Design review of a nanobody against PhiH1 repressor-like protein

The target is PhiH1 repressor-like protein, or possibly one domain of it: MRYSGDWMVLADDRILEYIRENESGRPTAMAESGYVRYSRQYVHQRCKKLTKHGLLKHLGNGVYIITERGEGYLNGEIDTSEDAPDEVEPVFDEDNGPSVGENHEQV

Its site combines a partly hydrophobic strand surface, neighbouring polar loops, acidic helix residues and part of the C-terminal tail.

The starting binder is a 116-residue nanobody: QLQLVESGGGLVQAGGSLRLSCTASGSASYMGWFRQGPGKEREFVAVIFRRSGITYYVDSVKGRFTISRDNAKNTLYLQMNSLKSEDTAVYYCAAATPRDPDKAYWGKGTRVTVSS

This is the structural model for those sequences.
């Protein structure tokens, strides 16, 4: 059983399932897949929302991967209605990729 | 912890080719290339996924760059053909382990300069 917060919609589950199964996803490919049966624009909006809530990570150019928190949601291990998650900082973001750091620590 | 070592950068004339390599100290769920040009933000270039072998490219390099991988050597390649001055950047290898795909590891980068 999955514990969906009020902000989540059915499309989110389909997107997460697709990406878990396929290692990755782009909104265009998902919308054309026959599994994620929503418009490309809507899928893109949901991918952004899922990324904001820490369930997806954006690698760049519309390529998304599922996070540990996203896996936990699909497995019924977390409740996405809870207050702001204490996620580790995203390491790959399109414009603000987490700093690897000038101070020589590897991420 | 994953360690990444890049090589293959250098100076090349426009229209030329270079091949970048990145060797990882262990298995990765994905490996990819990012680049940062002068005065620009770091941008995604290409990625390859371990299980599927699926690749993705930024549109500006599609058809000119080819990402590939030798799984036995944990080595990632980027073949860069038809180089343009706008490809000038520091190229970074990035990878994530299968156990923690959220956390990426980065190489120190290799400089590519494309002259006219």
């Amino acid at each position: 059983m999955r514990y969906s917060g009020d902000w989540m919609v059915l499309a989110d589950d389909r997107i997460l399932e697709y990406i878990r199964e396929n290692e990755s996803g782009r909104p265009t490919a998902m919308a054309e897949s026959g599994y994620v049966r929503y418009s490309r624009q809507y899928v893109h909006q949901r991918c952004k929302k899922l990324t904001k809530h820490g369930l997806l990570k954006h690698l760049g150019n519309g390529v998304y991967i599922i996070t540990e928190r996203g896996e936990g949601y699909l497995n019924g291990e977390i409740d996405t209605s809870e207050d702001a998650p204490d996620e580790v900082e995203p390491v790959f973001d399109e414009d603000n990729g987490p700093s690897v750091g000038e101070n020589h620590e590897q991420v | 912890q994953l360690q990444l070592v890049e090589s293959g950068g250098g100076l090349v004339q426009a229209g030329g080719s270079l091949r970048l390599s990145c060797t990882a100290s262990g298995s990765a769920s994905y490996m990819g290339w990012f680049r940062q040009g002068p005065g620009k933000e770091r941008e995604f270039v290409a990625v390859i996924f371990r299980r599927s072998g699926i690749t993705y490219y930024v549109d500006s390099v599609k058809g000119r760059f080819t990402i590939s991988r030798d799984n036995a050597k944990n080595t990632l390649y980027l073949q860069m053909n038809s180089l343009k001055s706008e490809d000038t950047a520091v190229y970074y290898c990035a990878a994530a382990t299968p156990r923690d795909p959220d956390k990426a590891y980065w190489g120190k980068g290799t400089r590519v300069t494309v002259s006219s």

Numbering runs sequentially along each chain, with no antibody scheme. Initially, binder Tyr30, Phe44, Phe49 and Tyr56 cover the target from Leu59 to Ile65, the CDR2 loop meets target Glu23, and CDR3 lies beside target Lys57 and Glu68. None of these binders has been made or assayed; structures and outcomes alike are computed. Each candidate is built on the template, meaning the best design so far.

Candidate 1. Y56Q+A104Y changes binder Tyr56, which hydrogen-bonds to target Ser24 and lies against Arg26 and Val63, and binder Ala104, which touches target Val91 and Phe92. Where these changes are made, predicted affinity falls steeply. No reliable binding arrangement emerges, so the lost ring at 56 and the added bulk at 104 are both possible causes. The template stays.

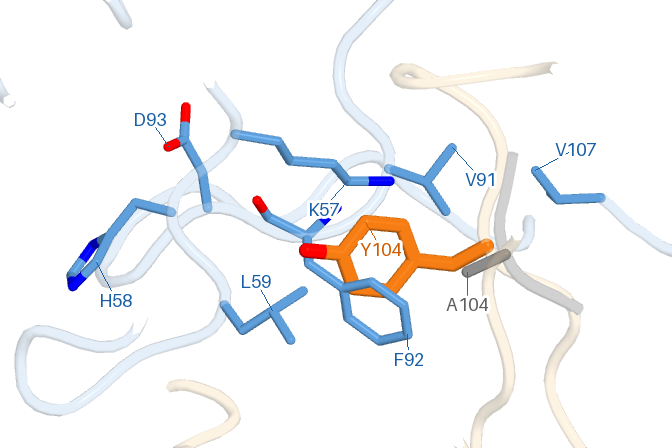
A104Y laid onto the template's pose near target Leu59, Val91 and Phe92, with the old side chain gray, the new one orange and target residues blue. Each close-up shows one of several predicted models, with close polar atoms joined by dashes; the text counts only contacts that most of the models share.

Candidate 2. R51G+Y56V replaces the same tyrosine along with binder Arg51, which hydrogen-bonds to the backbone of target Glu21 and, through its own backbone, to Glu23. The predicted consequence is that binding worsens greatly, and the pair is dropped. The binder's placement becomes uncertain. Glycine may loosen CDR2, and valine may be too short to replace the ring.

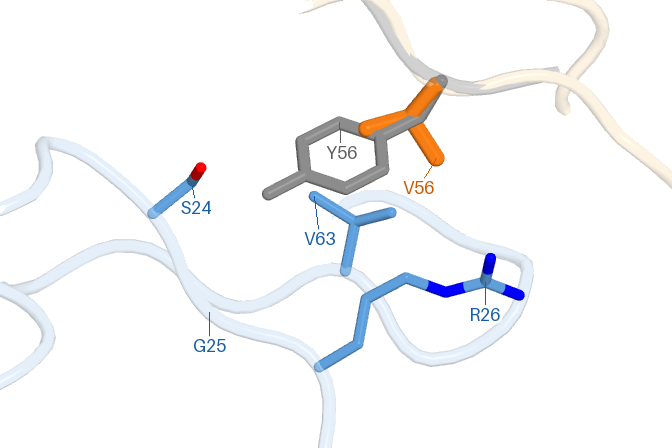
Y56V laid onto the template's pose, beside target Ser24, Arg26 and Val63.

Candidate 3. S52T changes a CDR2 serine that hydrogen-bonds to target Glu23 through both backbone and side chain. Modelled in complex with the target, the variant is seemingly a stronger binder, and it becomes the template. Threonine keeps both bonds and also rests against Glu23, so its extra methyl probably adds contact while the hydroxyl goes on serving the carboxylate.

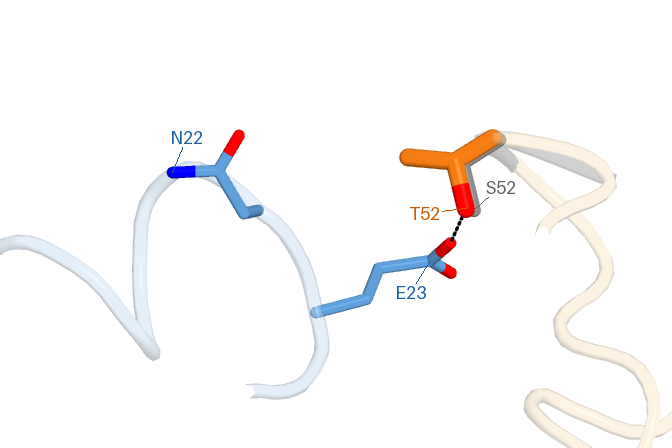
S52T beside target Asn22 and Glu23.

Candidate 4. F49P+Y56S replaces two binder rings: Phe49 in CDR2, which covers target Glu23, Ser24, Val63 and Ile65, and Tyr56, which shares Ser24 and Val63. According to the structural model, the pair sharply decreases binding, and it is discarded. No dependable complex results. Stripping both rings from one patch is a likely cause, and proline may also distort the backbone.

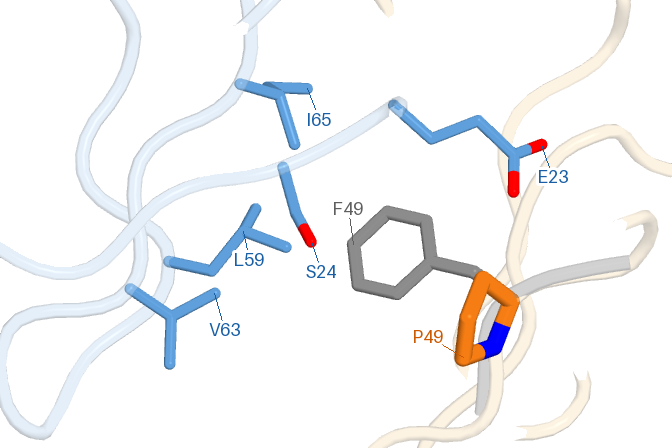
F49P laid onto the template's pose, near target Glu23, Ser24, Val63 and Ile65.

Candidate 5. Y30L changes the CDR1 tyrosine, which in this template sits on target Leu59 and Ile65. With this change, expected affinity drops a long way, so Tyr30 stays. The new contacts cannot be assigned with confidence. Leucine is hydrophobic too, which suggests that this patch needs the reach or flat shape of a ring.

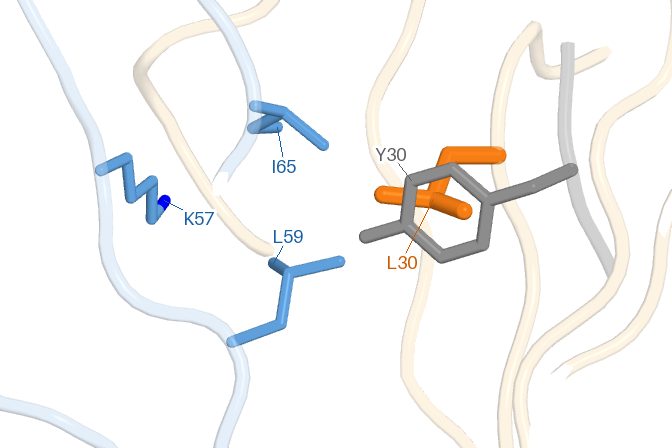
Y30L with target Lys57, Leu59 and Ile65.

Candidate 6. K103R changes a CDR3 lysine that has no lasting contact with the target. The computed consequence is that binding improves, and Arg103 joins the template. The binder repositions, with the arginine only grazing target Lys57. So faint a contact between like charges does not explain the gain.

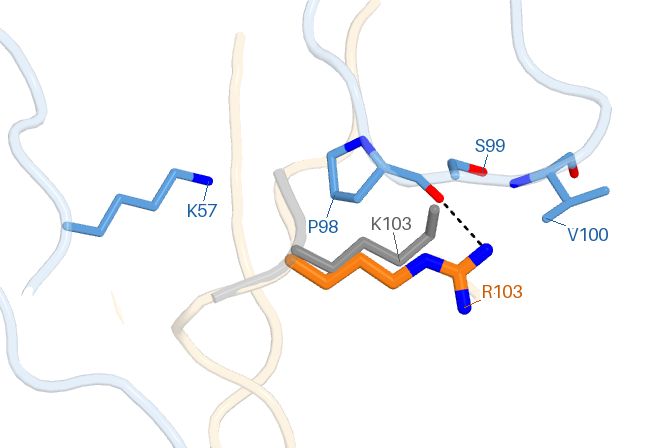
K103R near target Lys57, Pro98 and Val100, with the old binder laid onto the new pose.

Candidate 7. Y30P+T52Y changes the binder's ring on target Leu59 and Ile65 and its threonine bonded to target Glu23. The modelled variant appears to be a far weaker binder and is set aside. It finds no convincing position on the target. Proline removes the aromatic surface, while tyrosine may be too long to bond as threonine does; their effects cannot be separated.

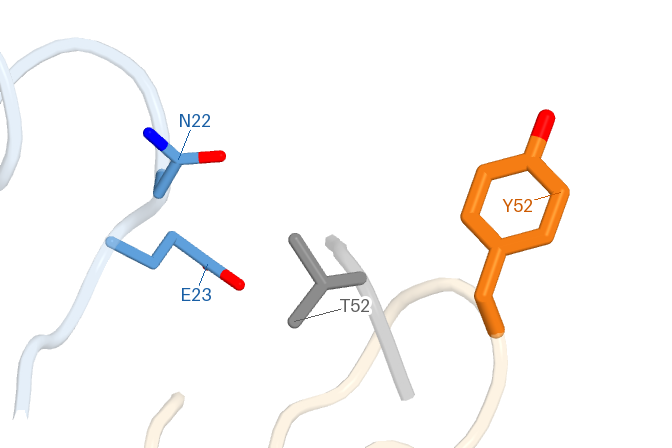
T52Y laid onto the template's pose, beside target Asn22 and Glu23.

Candidate 8. Y56F removes only the hydroxyl from binder Tyr56, which lies just after CDR2 and hydrogen-bonds to target Ser24. In the structural model, this greatly decreases binding, and the template stands. Phenylalanine still meets target Arg26 and Val63, but Ser24 is lost and the binder shifts. The hydroxyl probably anchors the ring to that target loop.

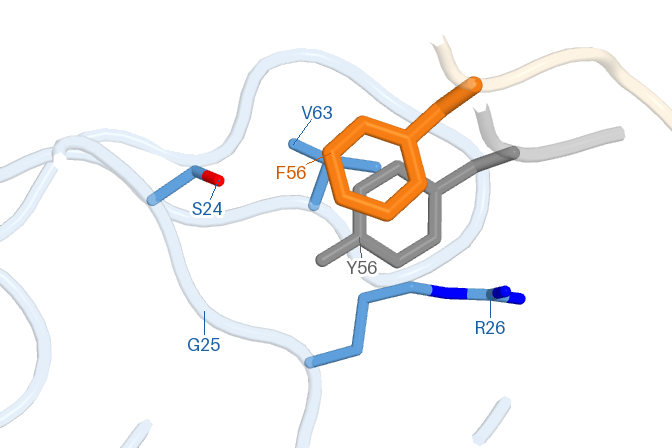
Y56F with target Ser24, Arg26 and Val63.

Candidate 9. Y56V+Y105I changes the tyrosine on target Ser24, Arg26 and Val63, together with CDR3 Tyr105, which has no consistent target partner. Where both changes are made, predicted affinity plunges, and neither is kept. The complex is too uncertain to read. Position 56 is the likelier cause, given candidate 8, though Ile105 may contribute.

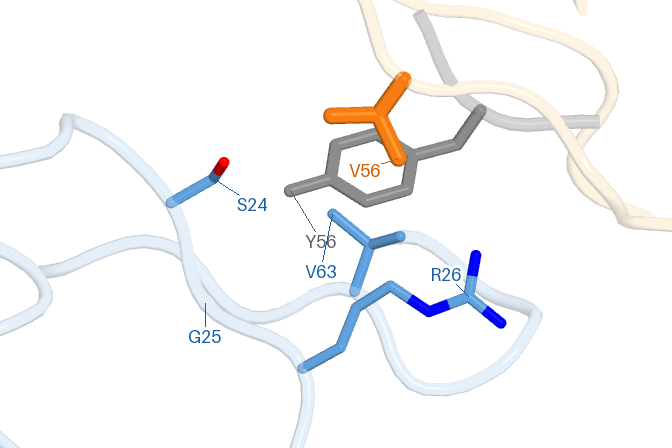
Y56V with target Ser24, Gly25, Arg26 and Val63.

Candidate 10. P101R changes a CDR3 proline that brushes target Ile65 and Ile66. The predicted result is that binding improves, making this the template. Arg101 forms a salt bridge with Glu71 on a target helix, and the binder moves so that its Tyr30, Ala94 and Ala104 meet target Phe92. Charge pairing plausibly helps, as may the added packing.

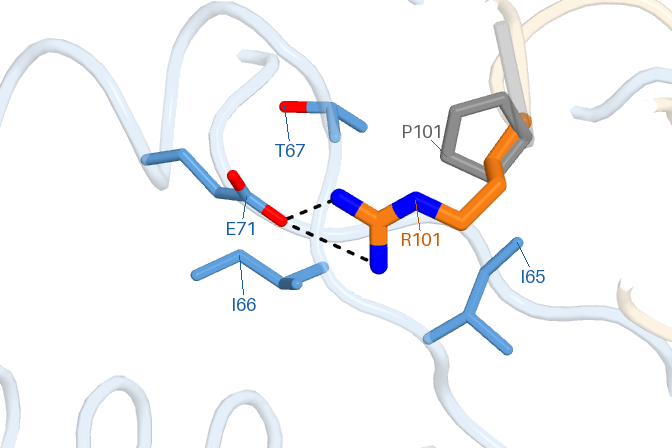
P101R near target Ile65, Ile66 and Glu71, with the old binder laid onto the new pose.

Candidate 11. S29A changes a CDR1 serine at the edge of contact with target Glu23. Modelled with the target, the variant is seemingly no different as a binder, and Ser29 stays. Alanine skims Glu23 just as lightly, suggesting that the hydroxyl contributes little. Binder Trp106 picks up target Pro98 without evident benefit.

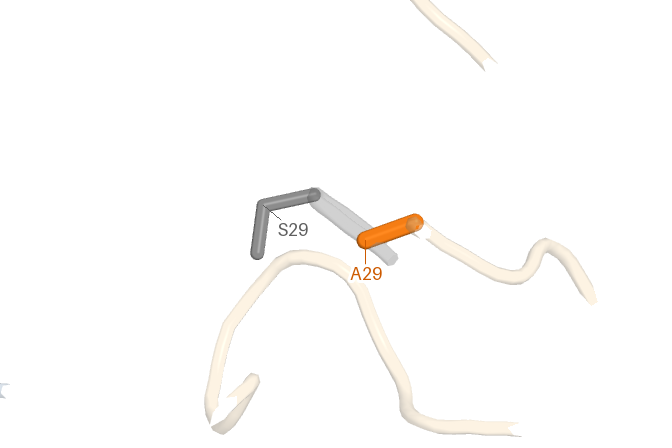
S29A, with no target residue near enough to draw.

Candidate 12. Y30F takes the hydroxyl off the binder ring that now touches target Leu59, Ile65 and Phe92. According to the model, it decreases binding, so tyrosine is retained. Phenylalanine keeps all three partners, leaving the loss unexplained by contacts. The penalty is milder than leucine's on an earlier template, consistent with ring and hydroxyl both contributing.

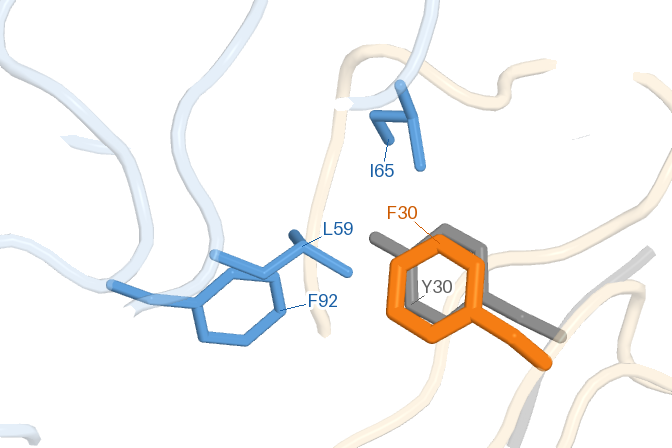
Y30F with target Leu59, Ile65 and Phe92.

Candidate 13. T55A changes a binder threonine that adjoins Tyr56 but makes no regular target contact. Where it is made, predicted affinity is essentially preserved, and the template is unchanged. Alanine does not engage the target either, so this side chain probably lies outside the interface.

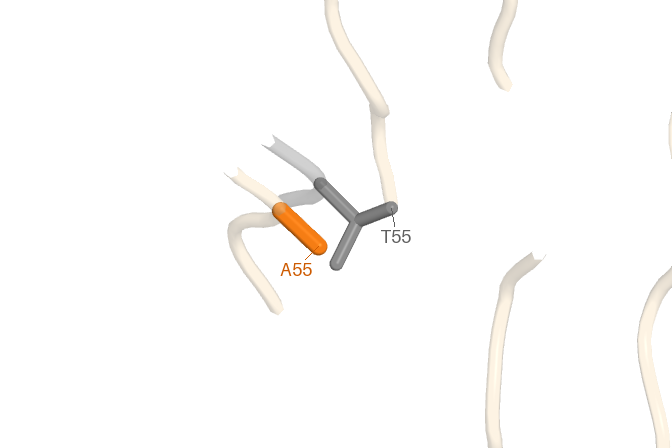
T55A, with no target residue close enough to show.

Candidate 14. Y56W+D102Y changes the tyrosine bonded to target Ser24 and also CDR3 Asp102. The aspartate hydrogen-bonds through its backbone to target Lys57, touches Thr67 and Glu68, and bonds to the Glu68 backbone despite their like charges. The computed consequence is much worse binding, and the pair is dropped. Trp56 keeps the Ser24 bond and still meets target Arg26 and Val63. Tyr102 reaches target Glu71 but loses the Glu68 backbone bond, and binder Phe49 leaves Val63. Bulk or the lost bond may outweigh the relief of charge repulsion, with neither change isolated.

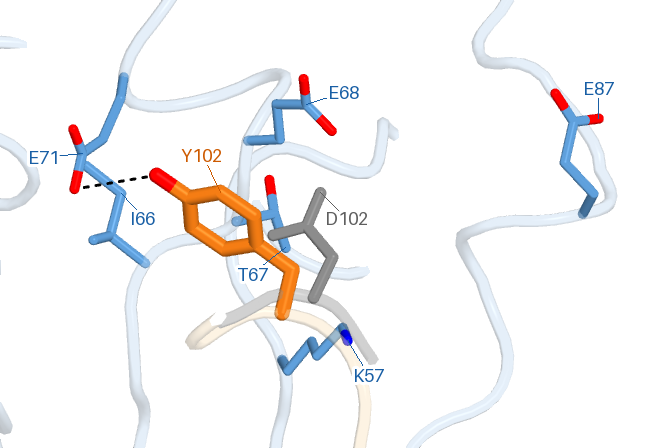
D102Y with target Lys57, Thr67, Glu68 and Glu71.

Candidate 15. D102E+A104M lengthens that aspartate, beside target Lys57, Thr67 and Glu68, and the CDR3 alanine on target Phe92. The modelled variant is seemingly a stronger binder and becomes the template. Glu102 keeps both hydrogen bonds and stays near the charge of Glu68, though no longer packed against it, while Met104 lies against Lys57. The binder shifts: its Phe44 gains target Val63, its Tyr57 backbone bonds to target Arg26, and its Val58 meets target Asn61. Binder Tyr30, Phe34 and Ala94 release Phe92. Trading tail contacts for these may underlie the gain, which belongs to the pair jointly.

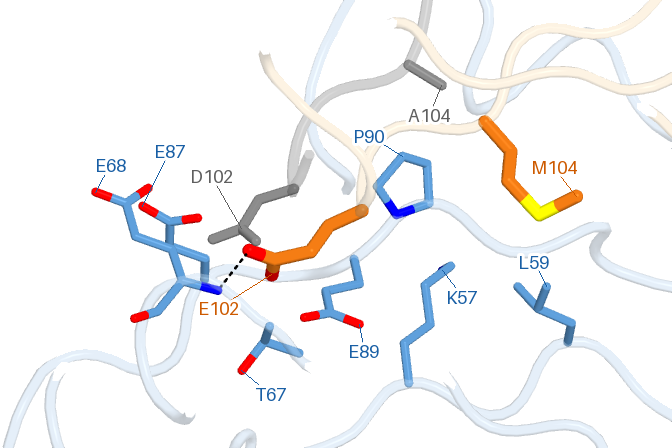
D102E+A104M with target Lys57, Leu59, Thr67 and Glu68.

Candidate 16. R103K restores lysine where the binder's arginine now lightly touches Gly101 and His104 in the target's tail. According to the structural model, binding is about unaffected, and Arg103 stays. Lysine has no stable target partner. Arginine's earlier advantage may therefore depend on the surrounding CDR3, which has since changed.

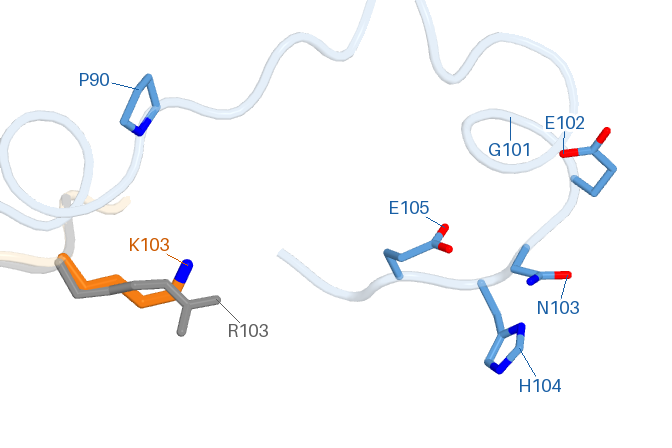
R103K near target Pro90, Gly101 and His104.

Candidate 17. F49R puts a positive side chain in place of the binder ring spanning target Glu23, Ser24, Val63 and Ile65. With this change, expected affinity falls sharply, and Phe49 is kept. No trustworthy placement is found. Although Glu23 offers an opposite charge, the two aliphatic target residues probably make a poor setting for arginine.

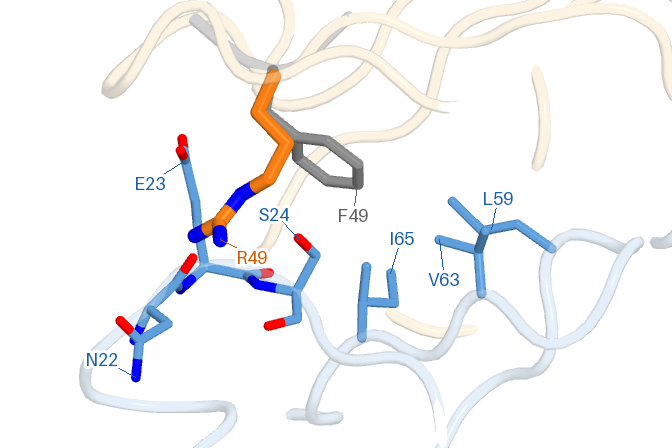
F49R laid onto the template's pose, near target Glu23, Ser24, Val63 and Ile65.

Candidate 18. R101K changes the binder arginine paired with target Glu71. The predicted consequence is that binding holds, and the template keeps Arg101. Lysine forms the same salt bridge despite some movement of the binder, suggesting that a long, positive side chain matters more than the exact group at its tip.

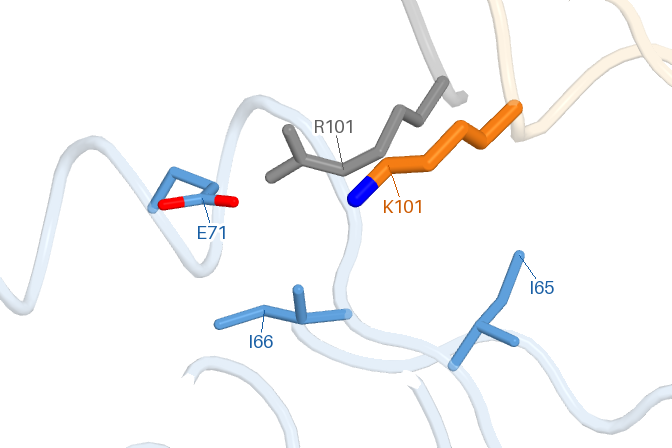
R101K with target Ile65, Ile66 and Glu71.

Candidate 19. M104Y changes the binder methionine lying against target Lys57. Modelled in the complex, the variant is seemingly a far weaker binder, and Met104 stays. Tyrosine contacts target Leu59 instead, and binder Arg101 gains a hydrogen bond to the backbone of target Ile66. A rigid ring may fit poorly where alanine and flexible methionine are accommodated, which also agrees with candidate 1.

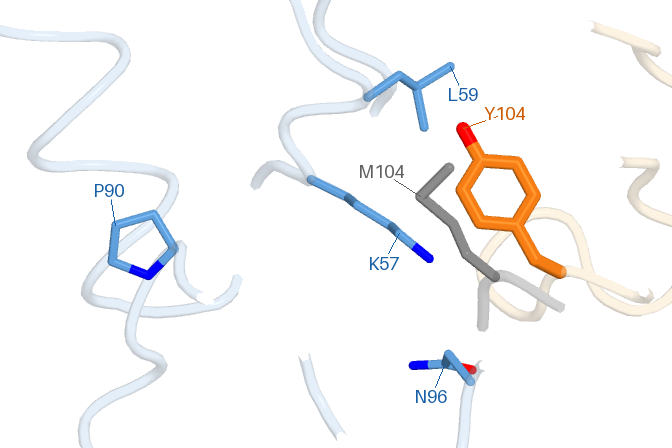
M104Y with target Lys57, Leu59, Pro90 and Asn96.

The best design overall is candidate 15, which carries S52T+P101R+D102E+K103R+A104M and is predicted to bind far better than the start: QLQLVESGGGLVQAGGSLRLSCTASGSASYMGWFRQGPGKEREFVAVIFRRTGITYYVDSVKGRFTISRDNAKNTLYLQMNSLKSEDTAVYYCAAATPRDRERMYWGKGTRVTVSS

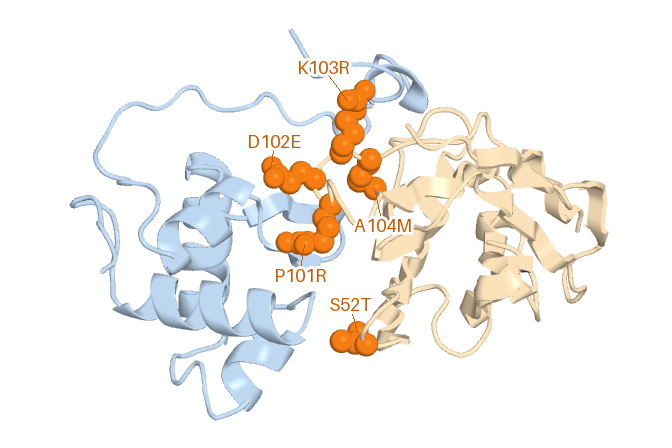
The whole final complex, with the target pale blue, the binder pale orange and side chains that differ from the start as orange spheres.

The predictions favor three binder aromatics over the target's strands and adjoining loop: Tyr30 on Leu59 and Ile65, Phe49 on Val63 and Ile65, and Tyr56 on Arg26 and Val63 with its hydroxyl bonded to Ser24. Beside them, target Glu23 is held by the binder's Arg51 backbone and by a small hydroxyl-bearing residue at 52, preferably threonine.

In CDR3, they favor arginine or lysine at 101 to pair with target Glu71. Glu102 and Met104 are supported as a pair, the acid bonding to the backbone of target Glu68 and the flexible methionine resting on target Lys57. Binder positions 29 and 55 tolerate alanine, and 103 accepts either arginine or lysine in the final loop.

The predictions argue against removing either hydroxyl from binder Tyr30 and Tyr56, replacing the three central rings with non-aromatic residues, or placing tyrosine at 104. A nearby target acid is not sufficient reason to add a positive charge: arginine is favored in place of the lightly engaged proline at binder position 101, and strongly disfavored in place of the well-packed ring at 49.